# Designing an antibody Fv against a bacterial nucleotidyltransferase substrate binding protein-like protein

Target sequence: MSEISIEPLKLTIAALEQGLSEHEQYPQLLTVRDGVIQRFEIAMDVSRQLLIRVLKEVFFIEEASARKDTFREAAQVGLFADVEAWLGYLAARNRTSHTYDSAIADQVFAHIPSFLPDARDLYQRLLRHVA

Starting Fv: VH: EVQLVQSGAEVKKPGASVKVSCKASGYTFDHLLLYWVRQAPGQGLEWIGEIDTDYPGKNFNEKFKSRATLTVDTSTSTAYLELSSLRSEDTAVYYCARRQGEYYWGQGTLVTVSS VL: DIQMTQSPSSLSASVGDRVTITCKASQNVKIPLAWFQQKPGKAPKGLIRSRKKRTSGVPSRFSGSGSGTDFTLTISSLQPEDFATYYCQQIMGLVLTFGQGTKVEIK

Structure prediction before any mutation:
Amino acid sequence: MSEISIEPLKLTIAALEQGLSEHEQYPQLLTVRDGVIQRFEIAMDVSRQLLIRVLKEVFFIEEASARKDTFREAAQVGLFADVEAWLGYLAARNRTSHTYDSAIADQVFAHIPSFLPDARDLYQRLLRHVA
Amino acid sequence: EVQLVQSGAEVKKPGASVKVSCKASGYTFDHLLLYWVRQAPGQGLEWIGEIDTDYPGKNFNEKFKSRATLTVDTSTSTAYLELSSLRSEDTAVYYCARRQGEYYWGQGTLVTVSS
Amino acid sequence: DIQMTQSPSSLSASVGDRVTITCKASQNVKIPLAWFQQKPGKAPKGLIRSRKKRTSGVPSRFSGSGSGTDFTLTISSLQPEDFATYYCQQIMGLVLTFGQGTKVEIK
């Protein structure tokens, strides 16, 4: 079995944390806000890819056709403390292609401060199952 | 390879505290999830808690949560379990263990609590 | 929380026997079950992770299987060095639980 690396998730969480700190210092800079949104998008994508691999290789749960939700399967095996929050983050991630609209960007950004501690929680739950 | 070396046996009186160390080598100390498990004489294995070396990730068995403290010192690649308000029932061999890829266990630390 | 019950508590068998140890979960959940071997006076040693994956250096006579609530560790041809106590372990969310152990004695 190829080794599942937790490193990408750790690095993306660290980058997001740094971006949020910069935004707190420079809240008027839209390039900082947009950078934080991009880091959130990357963290969500990395999280989803890790979940797919862990569900398949550790829990023997194949990614089903479009009828199955990776995030709901992950919750059933204890990988999330709050699946409803994660479904909200997924919805926000799916809107990142529209953040050229500043109102949409602000709506997406509003999820990110609560996402950071939840991403840390996912990291800790995944760490038990990967190398 | 990863090796876990624990501190030596301890004898303590009821009401005291004990601090057991677990030094890791072989791999980098970051990304290391360390479990603490104990085994009373003639008994099975009992999970105490766990710590991620990338603080702040800690989880405890509720039985020990009020008395157990888990810490890491990354500069020395050492994790610590401190158990306070010791009772005779805390007499056990205390193990640290790693579950990241393969399973690695420390050699165990006997803690004896007697008056 | 999920409770793990092992059976039997102890058994005696002869060299060459097939031995089966069962670990039963209190709930029908998809769990990554591990198996450990512990010899007297020694730290536990990992045998199986994720229900059926042998740890490096573990002989092929050890195998794990099962799903749902019932999981098994099988030793296909018992050897004298297999005298030990065996524990199953599950991890579900943030909770880590061991079975109570099964002592295997060689006649």
């Amino acid at each position: 079995m190829s080794e599942i690396s937790i490193e990408p998730l750790k690095l993306t969480i660290a980058a997001l944390e740094q971006g949020l700190s910069e935004h707190e210092q420079y809240p008027q800079l839209l390039t900082v806000r947009d950078g934080v949104i991009q880091r959130f998008e990357i963290a969500m994508d990395v999280s989803r890819q890790l979940l797919i691999r862990v569900l398949k290789e550790v829990f023997f749960i194949e990614e089903a056709s479009a009828r199955k939700d990776t995030f709901r399967e992950a919750a059933q095996v204890g990988l999330f403390a709050d699946v409803e929050a994660w479904l909200g983050y997924l919805a926000a991630r799916n809107r990142t292609s529209h953040t050229y609209d500043s109102a949409i960007a602000d709506q997406v950004f509003a999820h990110i401060p609560s996402f950071l501690p939840d991403a840390r929680d996912l990291y800790q739950r995944l760490l038990r199952h990967v190398a | 390879e990863v090796q876990l070396v624990q501190s030596g046996a301890e004898v303590k009186k009821p009401g005291a505290s004990v601090k057991v160390s677990c030094k890791a080598s072989g791999y980098t100390f970051d990304h290391l999830l360390l479990y603490w498990v104990r085994q009373a004489p003639g008994q099975g294995l009992e999970w105490i808690g766990e710590i991620d070396t990338d603080y702040p990730g800690k989880n405890f068995n509720e039985k020990f949560k009020s008395r157990a403290t888990l810490t890491v010192d990354t500069s020395t690649s050492t994790a610590y379990l401190e158990l306070s308000s010791l009772r005779s029932e805390d007499t056990a061999v205390y193990y640290c263990a790693r579950r990241q890829g393969e399973y690695y266990w420390g050699q165990g630390t006997l803690v004896t609590v007697s008056s | 929380d999920i409770q793990m019950t092992q059976s039997p508590s102890s058994l005696s068998a002869s060299v060459g026997d097939r031995v089966t140890i069962t670990c039963k979960a209190s709930q029908n959940v998809k769990i990554p079950l591990a198996w450990f071997q512990q010899k007297p006076g020694k730290a536990p040693k990992g045998l199986i992770r994720s229900r059926k994956k042998r740890t490096s250096g573990v002989p092929s006579r050890f195998s794990g299987s099962g799903s749902g609530t019932d999981f098994t560790l099988t030793i296909s041809s018992l050897q004298p060095e297999d005298f030990a106590t065996y524990y199953c372990q599950q991890i579900m969310g943030l909770v880590l639980t061991f079975g109570q152990g099964t002592k295997v004695e060689i006649k």

The site combines helices bearing Lys10, Val58, Phe59 and Arg120 through His129 with loops bearing Phe60, Ile61 and Ala131. Antibody residues are prefixed H: (heavy) or L: (light) and numbered sequentially along each chain; unprefixed residues are the target's. All structures and binding effects here come from prediction, not laboratory measurement. Each candidate is built on and compared with the template, the best design so far.

## The light-chain loops and CDR-H2

Problem: Framework residue L:Arg49 grazes Met1, and L:Gly93 in CDR-L3 brushes Val77, Gly78, Arg125 and Arg128. Explain whether L:R49L/L:G93N gains or loses predicted affinity.

Solution: It loses a great deal, and the starting design remains the template. No reliable binding arrangement emerges, and such faint original contacts do not explain why.

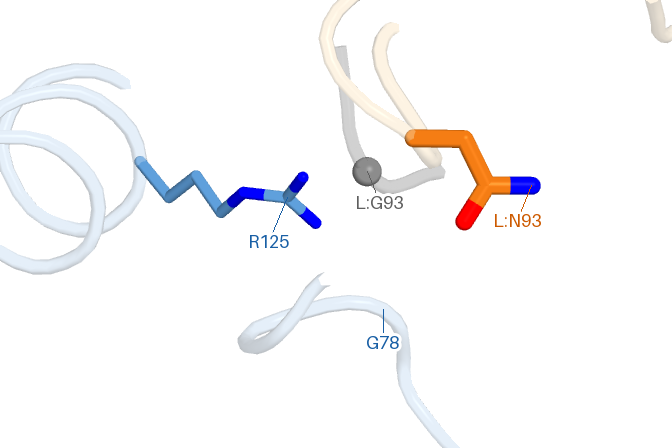
L:G93N near Gly78 and Arg125, with the old side chain gray, the new one orange and target residues blue. Here and below, any dashes link polar atoms that lie close in one sampled model; a bond that most other predictions lack is treated as absent in the text.

Problem: In CDR-H2, H:Asp52 rests against Leu127, while H:Lys58 has no lasting contact. Should you expect H:D52I/H:K58T to leave binding intact or alter it?

Solution: Expect it to improve; this becomes the template. H:Ile52 meets Tyr123, Gln124 and Leu127, and H:Thr58 grazes Gln124. A hydrocarbon probably suits this largely nonpolar patch better than a carboxylate, though neither change is tested alone.

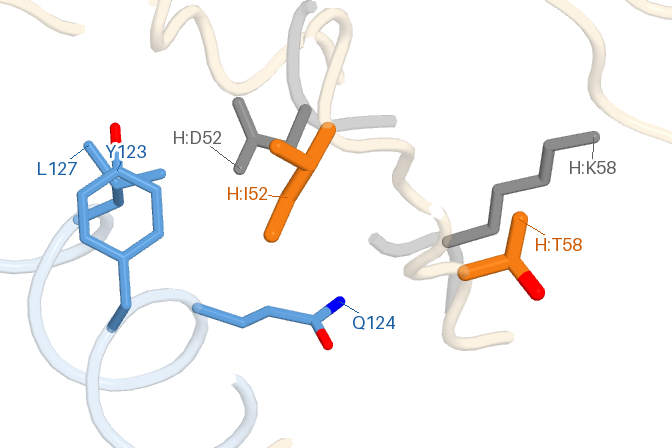
H:D52I/H:K58T beside Tyr123, Gln124 and Leu127.

Problem: H:Gly57 skims Gln124, L:Lys30 lies against Ile61, L:Ser50 skims Val58 and Phe60, and the L:Gly93 backbone hydrogen-bonds to Arg128. True or false: H:G57R/L:K30R/L:S50R/L:G93A weakens predicted binding.

Solution: True, so the template stays. Yet H:Arg57 forms a salt bridge with Asp121 and a hydrogen bond with Gln124, L:Arg30 adds Val77, L:Arg50 bonds to the His129 backbone, and L:Ala93 keeps its bond. The contacts leave the loss unexplained, though burying arginines may be costly.

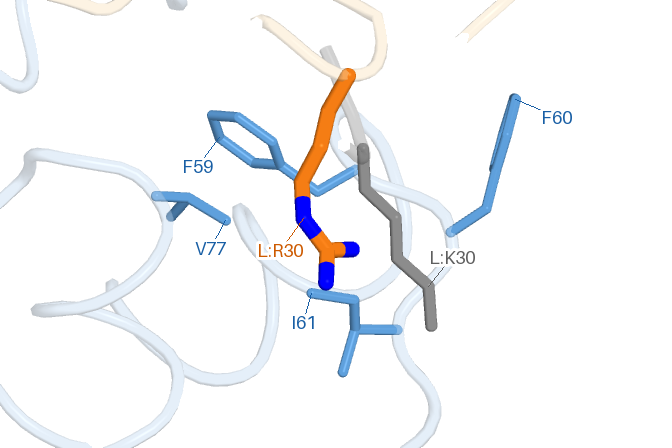
L:K30R near Phe59, Phe60, Ile61 and Val77.

Problem: L:Lys53 in CDR-L2 hydrogen-bonds to the Glu57 backbone, and the L:Gly93 backbone to Arg128. Is L:K53Y/L:G93A a stronger predicted binder than the template?

Solution: No, it is far weaker and is dropped. The Fv finds no dependable placement. Since L:Ala93 kept its bond in the previous candidate, suspicion falls on replacing the flexible lysine with a rigid ring.

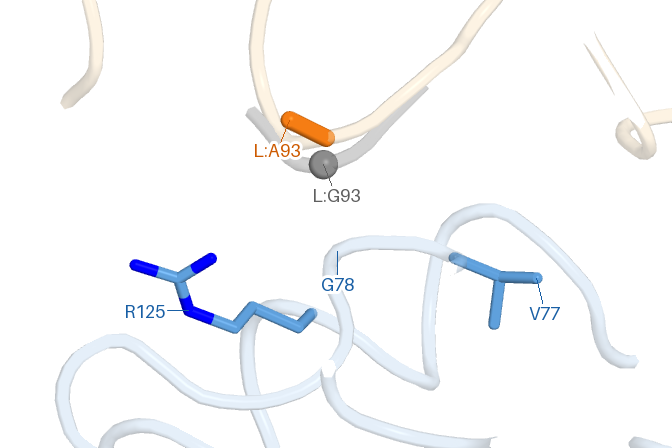
L:G93A near Val77, Gly78 and Arg125.

## The heavy-chain loops and their neighbors

Problem: H:Ile52 touches Tyr123, Gln124 and Leu127, H:Asp54 pairs with Lys10, H:Gly101 grazes Val130 and Ala131, and L:Arg51 leans on Phe60. What does H:I52L/H:D54K/H:G101D/L:R51L do to the modelled strength of the complex?

Solution: It weakens it, and the template stands. H:Leu52 misses Leu127, H:Lys54 and H:Asp101 find no steady partner, and L:Leu51 keeps Phe60. H:Asp30 also loses its salt bridge to Lys10. Placing a positive charge near Lys10 plausibly contributes.

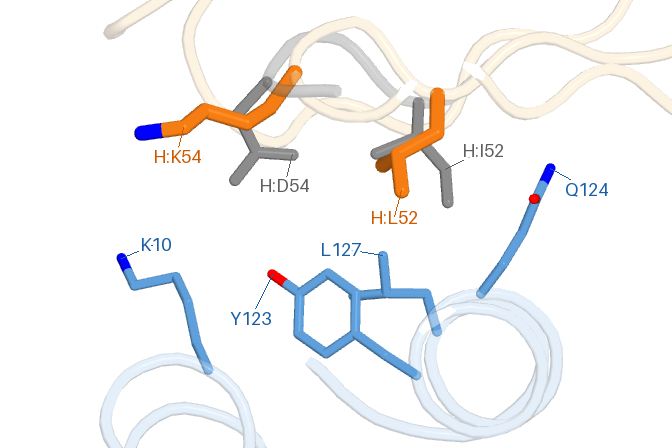
H:I52L/H:D54K among Lys10, Tyr123, Gln124 and Leu127.

Problem: In CDR-H3, H:Arg99 hydrogen-bonds to the Arg128 backbone, and H:Gly101 brushes Val130 and Ala131. Explain whether H:R99G/H:G101D gains or loses predicted affinity.

Solution: Neither; it is roughly conserved, and the template is kept. H:Gly99 only skims Arg128, H:Asp101 has no stable contact, and L:Pro32 leaves Val58. The arginine's hydrogen bond appears dispensable.

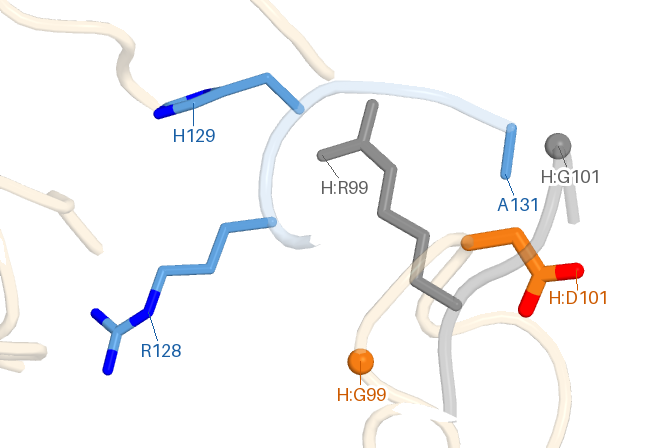
H:R99G/H:G101D near Arg128, His129 and Ala131.

Problem: H:Leu32 has no steady contact, H:Ile52 covers Tyr123, Gln124 and Leu127, H:Gln100 meets Ala131, and L:Pro32 sits against Val58 and Phe59. Should you expect H:L32Y/H:I52E/H:Q100P/L:P32S to leave binding intact or alter it?

Solution: Expect it to worsen sharply, so it is discarded. The complex cannot be modelled with confidence. Returning an acid to H:52 may spoil nonpolar packing, and adding or removing proline may reshape loops, but the causes cannot be separated.

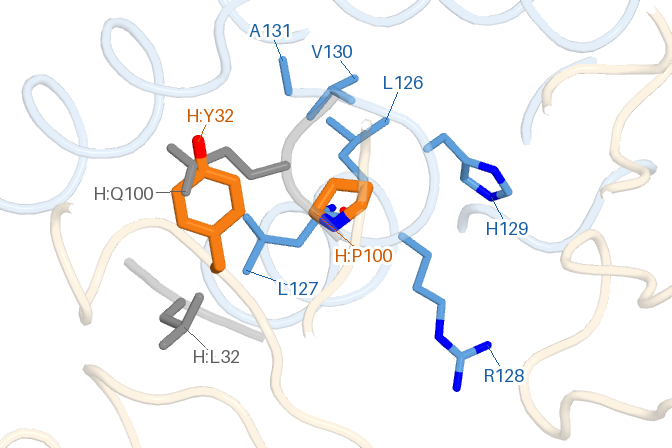
H:Q100P/H:L32Y laid onto the template's pose, beside target residues Leu126 through Ala131.

Problem: H:Asp54 pairs with Lys10, H:Tyr55 lies against Arg120 and Tyr123, H:Arg99 bonds to the Arg128 backbone, and L:Leu96 has no lasting contact. True or false: H:D54A/H:Y55F/H:R99P/L:L96S weakens predicted binding.

Solution: False; it becomes much stronger, giving a new template. H:Ala54 meets Tyr123 and H:Phe55 adds Ile13, while H:Pro99 grazes Arg128 and L:Ser96 stays clear. New hydrogen bonds join H:Tyr35 to Arg128, H:Gln100 to the Leu127 backbone and L:Arg49 to the Arg128 backbone. Nonpolar packing and these bonds seem to outweigh the losses, which include the Lys10 salt bridges of H:Asp30 and H:Asp54.

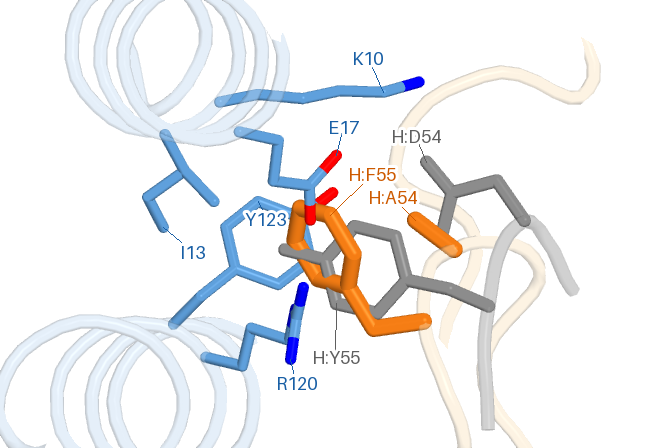
H:Y55F/H:D54A among Lys10, Ile13, Glu17, Arg120 and Tyr123.

## Around the target's last helix

Problem: The L:Gly93 backbone bonds to Arg128, and L:Leu94 rests on Gln124 and Arg125. Is L:G93V/L:L94T a stronger predicted binder than the template?

Solution: No, it is about equivalent, and the template stays. L:Val93 keeps the backbone bond and reaches Arg125, whereas L:Thr94 loses steady contact. Gains and losses probably cancel, and L:93 evidently need not be glycine.

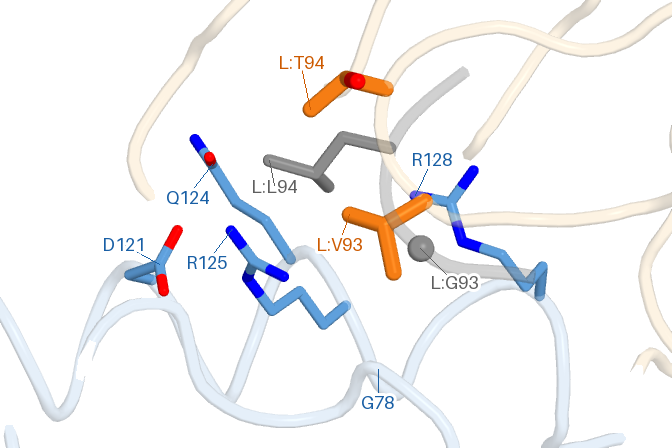
L:G93V/L:L94T near Gly78, Asp121, Gln124, Arg125 and Arg128.

Problem: H:Phe55 nestles against Ile13, Arg120 and Tyr123, and L:Arg51 touches Phe60. What does H:F55R/L:R51E do to the modelled strength of the complex?

Solution: It weakens it greatly and is set aside. Neither new residue holds a contact, the Fv shifts, and H:His31 and H:Ile52 lose interactions with Tyr123. Arginine likely fits poorly in a hydrophobic patch flanked by Lys10 and Arg120, though the light-chain charge reversal may also matter.

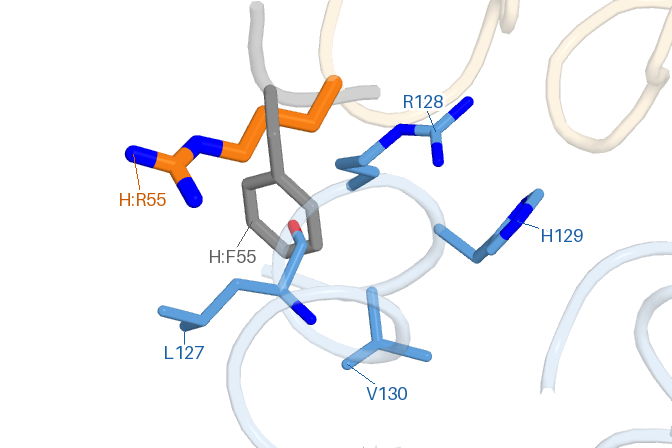
H:F55R near Leu127, Arg128, His129 and Val130, with the old binder laid onto the new pose.

Problem: In CDR-L3, L:Met92 contacts Val77 and Gly78, and L:Leu94 contacts Gln124 and Arg125. Explain whether L:M92L/L:L94Y gains or loses predicted affinity.

Solution: It gains, and becomes the template. L:Leu92 settles against Phe59. L:Tyr94 retains both neighbors and hydrogen-bonds to Gln124 and to the side chain and backbone of Asp121. A ring with a polar tip probably suits this stretch of helix, although the heavy chain gives up bonds from H:Tyr35 and H:Glu50, and the leucine may share the credit.

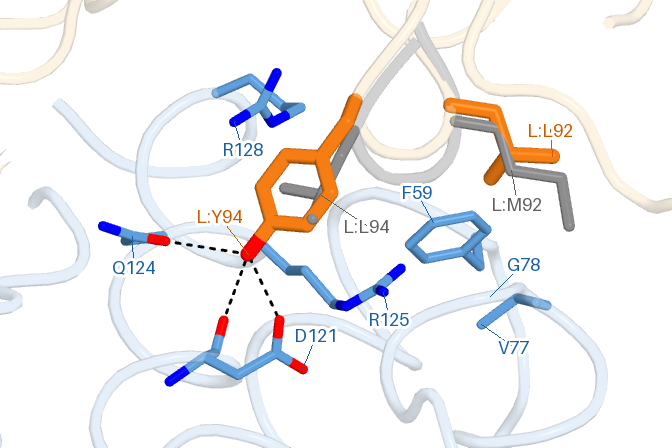
L:L94Y/L:M92L with Phe59, Val77, Asp121, Gln124 and Arg125.

Problem: H:His31 touches Ile6 and Lys10 and hydrogen-bonds to Glu7 and Tyr123. H:Pro56 skims Gln124, L:Ile91 meets Arg128, and L:Tyr94 bonds to Asp121 and Gln124. Should you expect H:H31I/H:P56Y/L:I91L/L:Y94R to leave binding intact or alter it?

Solution: Expect it to be far worse; the template is retained. H:Ile31 and H:Tyr56 make no lasting contact, while L:Leu91 still meets Arg128. L:Arg94 forms a salt bridge with Asp121 but approaches the positive Arg125. That repulsion and the lost histidine bonds are plausible causes.

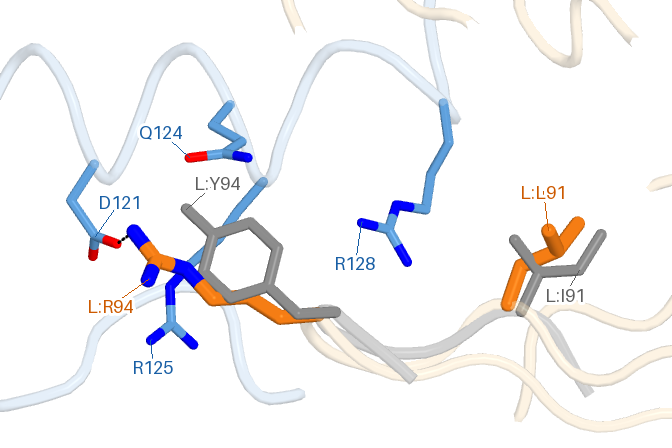
L:Y94R/L:I91L beside Asp121, Gln124, Arg125 and Arg128.

## CDR-H1 and the light-chain contacts

Problem: H:Asp30 grazes Lys10 and Tyr123, and L:Arg51 grazes Phe59 and Phe60. True or false: H:D30T/L:R51A weakens predicted binding.

Solution: True, and severely, so it is dropped. The H:Thr30 backbone bonds to Lys10, and L:Ala51 loses touch. L:Lys30 leaves Ile61, L:Ser50 leaves Phe60, and H:Gln100 loses its bond to Leu127. The replaced contacts seem too slight to explain this; the old residues may help position their loops.

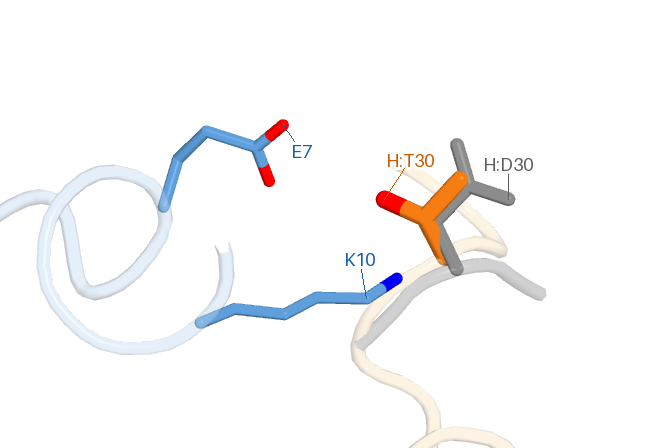
H:D30T near Glu7 and Lys10.

Problem: H:His31 spans Ile6, Glu7, Lys10 and Tyr123, and L:Lys30 lies against Ile61. Is H:H31S/L:K30Y a stronger predicted binder than the template?

Solution: No, it is weaker, and the template holds. H:Ser31 merely brushes the histidine's partners, and L:Tyr30 moves to Phe59 and Val77. H:Asp30 comes near the like-charged Glu7, and H:Gln100 loses its bond to Leu127. Serine is probably too short to link Glu7 and Tyr123.

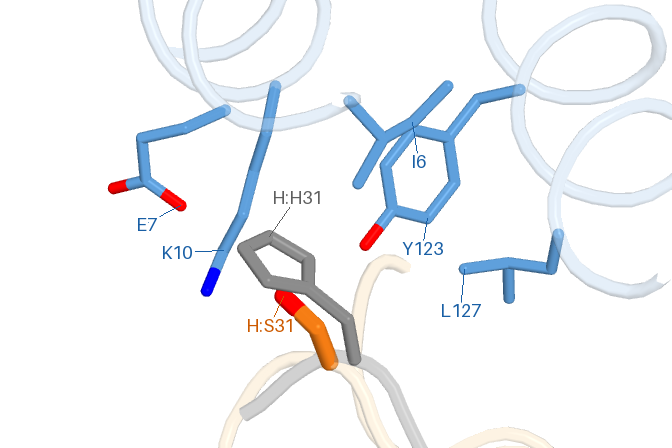
H:H31S among Ile6, Glu7, Lys10, Tyr123 and Leu127.

Problem: H:Tyr35 skims Arg128, L:Ser50 contacts Val58 and Phe60, L:Ile91 meets Arg128, and L:Tyr94 bonds to Asp121 and Gln124. What does H:Y35T/L:S50P/L:I91V/L:Y94M do to the modelled strength of the complex?

Solution: It weakens it considerably and is not kept. H:Thr35, L:Pro50 and L:Val91 hold no steady contacts, and L:Met94 keeps only Arg125. Shorter side chains around Arg128 and the missing tyrosine hydroxyl probably both cost something.

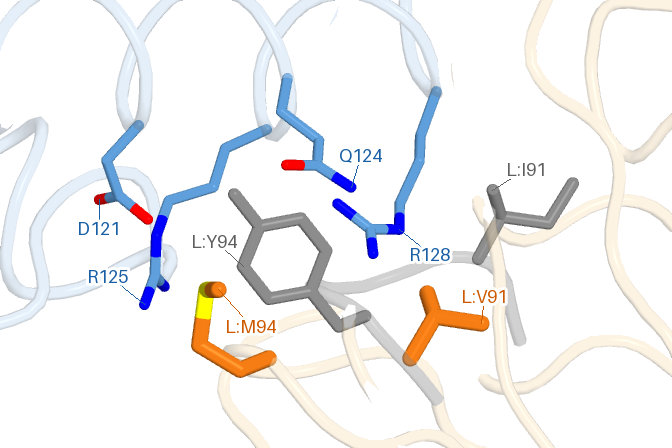
L:Y94M/L:I91V beside Asp121, Gln124, Arg125 and Arg128.

## The whole interface

The best design carries H:D52I/H:D54A/H:Y55F/H:K58T/H:R99P/L:M92L/L:L94Y/L:L96S. Its interface is modelled confidently, and it is predicted to bind far better than the start.

Final Fv: VH: EVQLVQSGAEVKKPGASVKVSCKASGYTFDHLLLYWVRQAPGQGLEWIGEIITAFPGTNFNEKFKSRATLTVDTSTSTAYLELSSLRSEDTAVYYCARPQGEYYWGQGTLVTVSS VL: DIQMTQSPSSLSASVGDRVTITCKASQNVKIPLAWFQQKPGKAPKGLIRSRKKRTSGVPSRFSGSGSGTDFTLTISSLQPEDFATYYCQQILGYVSTFGQGTKVEIK

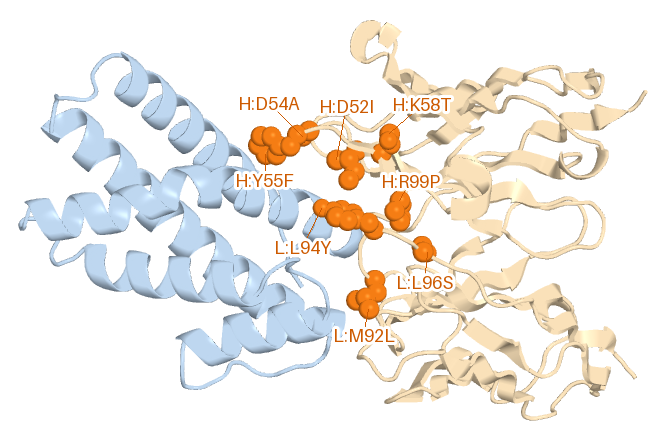
The final complex, with the target pale blue, the binder pale orange and side chains that differ from the start as orange spheres.

Because changes always came in groups, preferences at single positions are inferences. The predictions favor a nonpolar CDR-H2 against Ile13, Tyr123 and Leu127: isoleucine at H:52, alanine at H:54 and phenylalanine at H:55. They also favor side chains that both pack and hydrogen-bond, with H:His31 linking Glu7 to Tyr123 and L:Tyr94 engaging Asp121 and Gln124.

Arg128 is held by a salt bridge from H:Glu50, packing from H:Leu33 and L:Ile91, and the L:93 backbone, while H:Gln100 bonds to the Leu127 backbone. Around Glu57 through Ile61, the predictions favor nonpolar L:Pro32 and L:Leu92, small L:Ser50, and lysines at L:30 and L:53. Keeping L:Arg51 seems prudent, since every candidate replacing it has weaker predicted binding.

The models argue against charges at H:52, H:54 and H:55, arginine facing Arg125, and giving up the hydrogen bonds of H:His31 or L:Tyr94. On this target, they favor close packing with well-placed hydrogen bonds over extra salt bridges.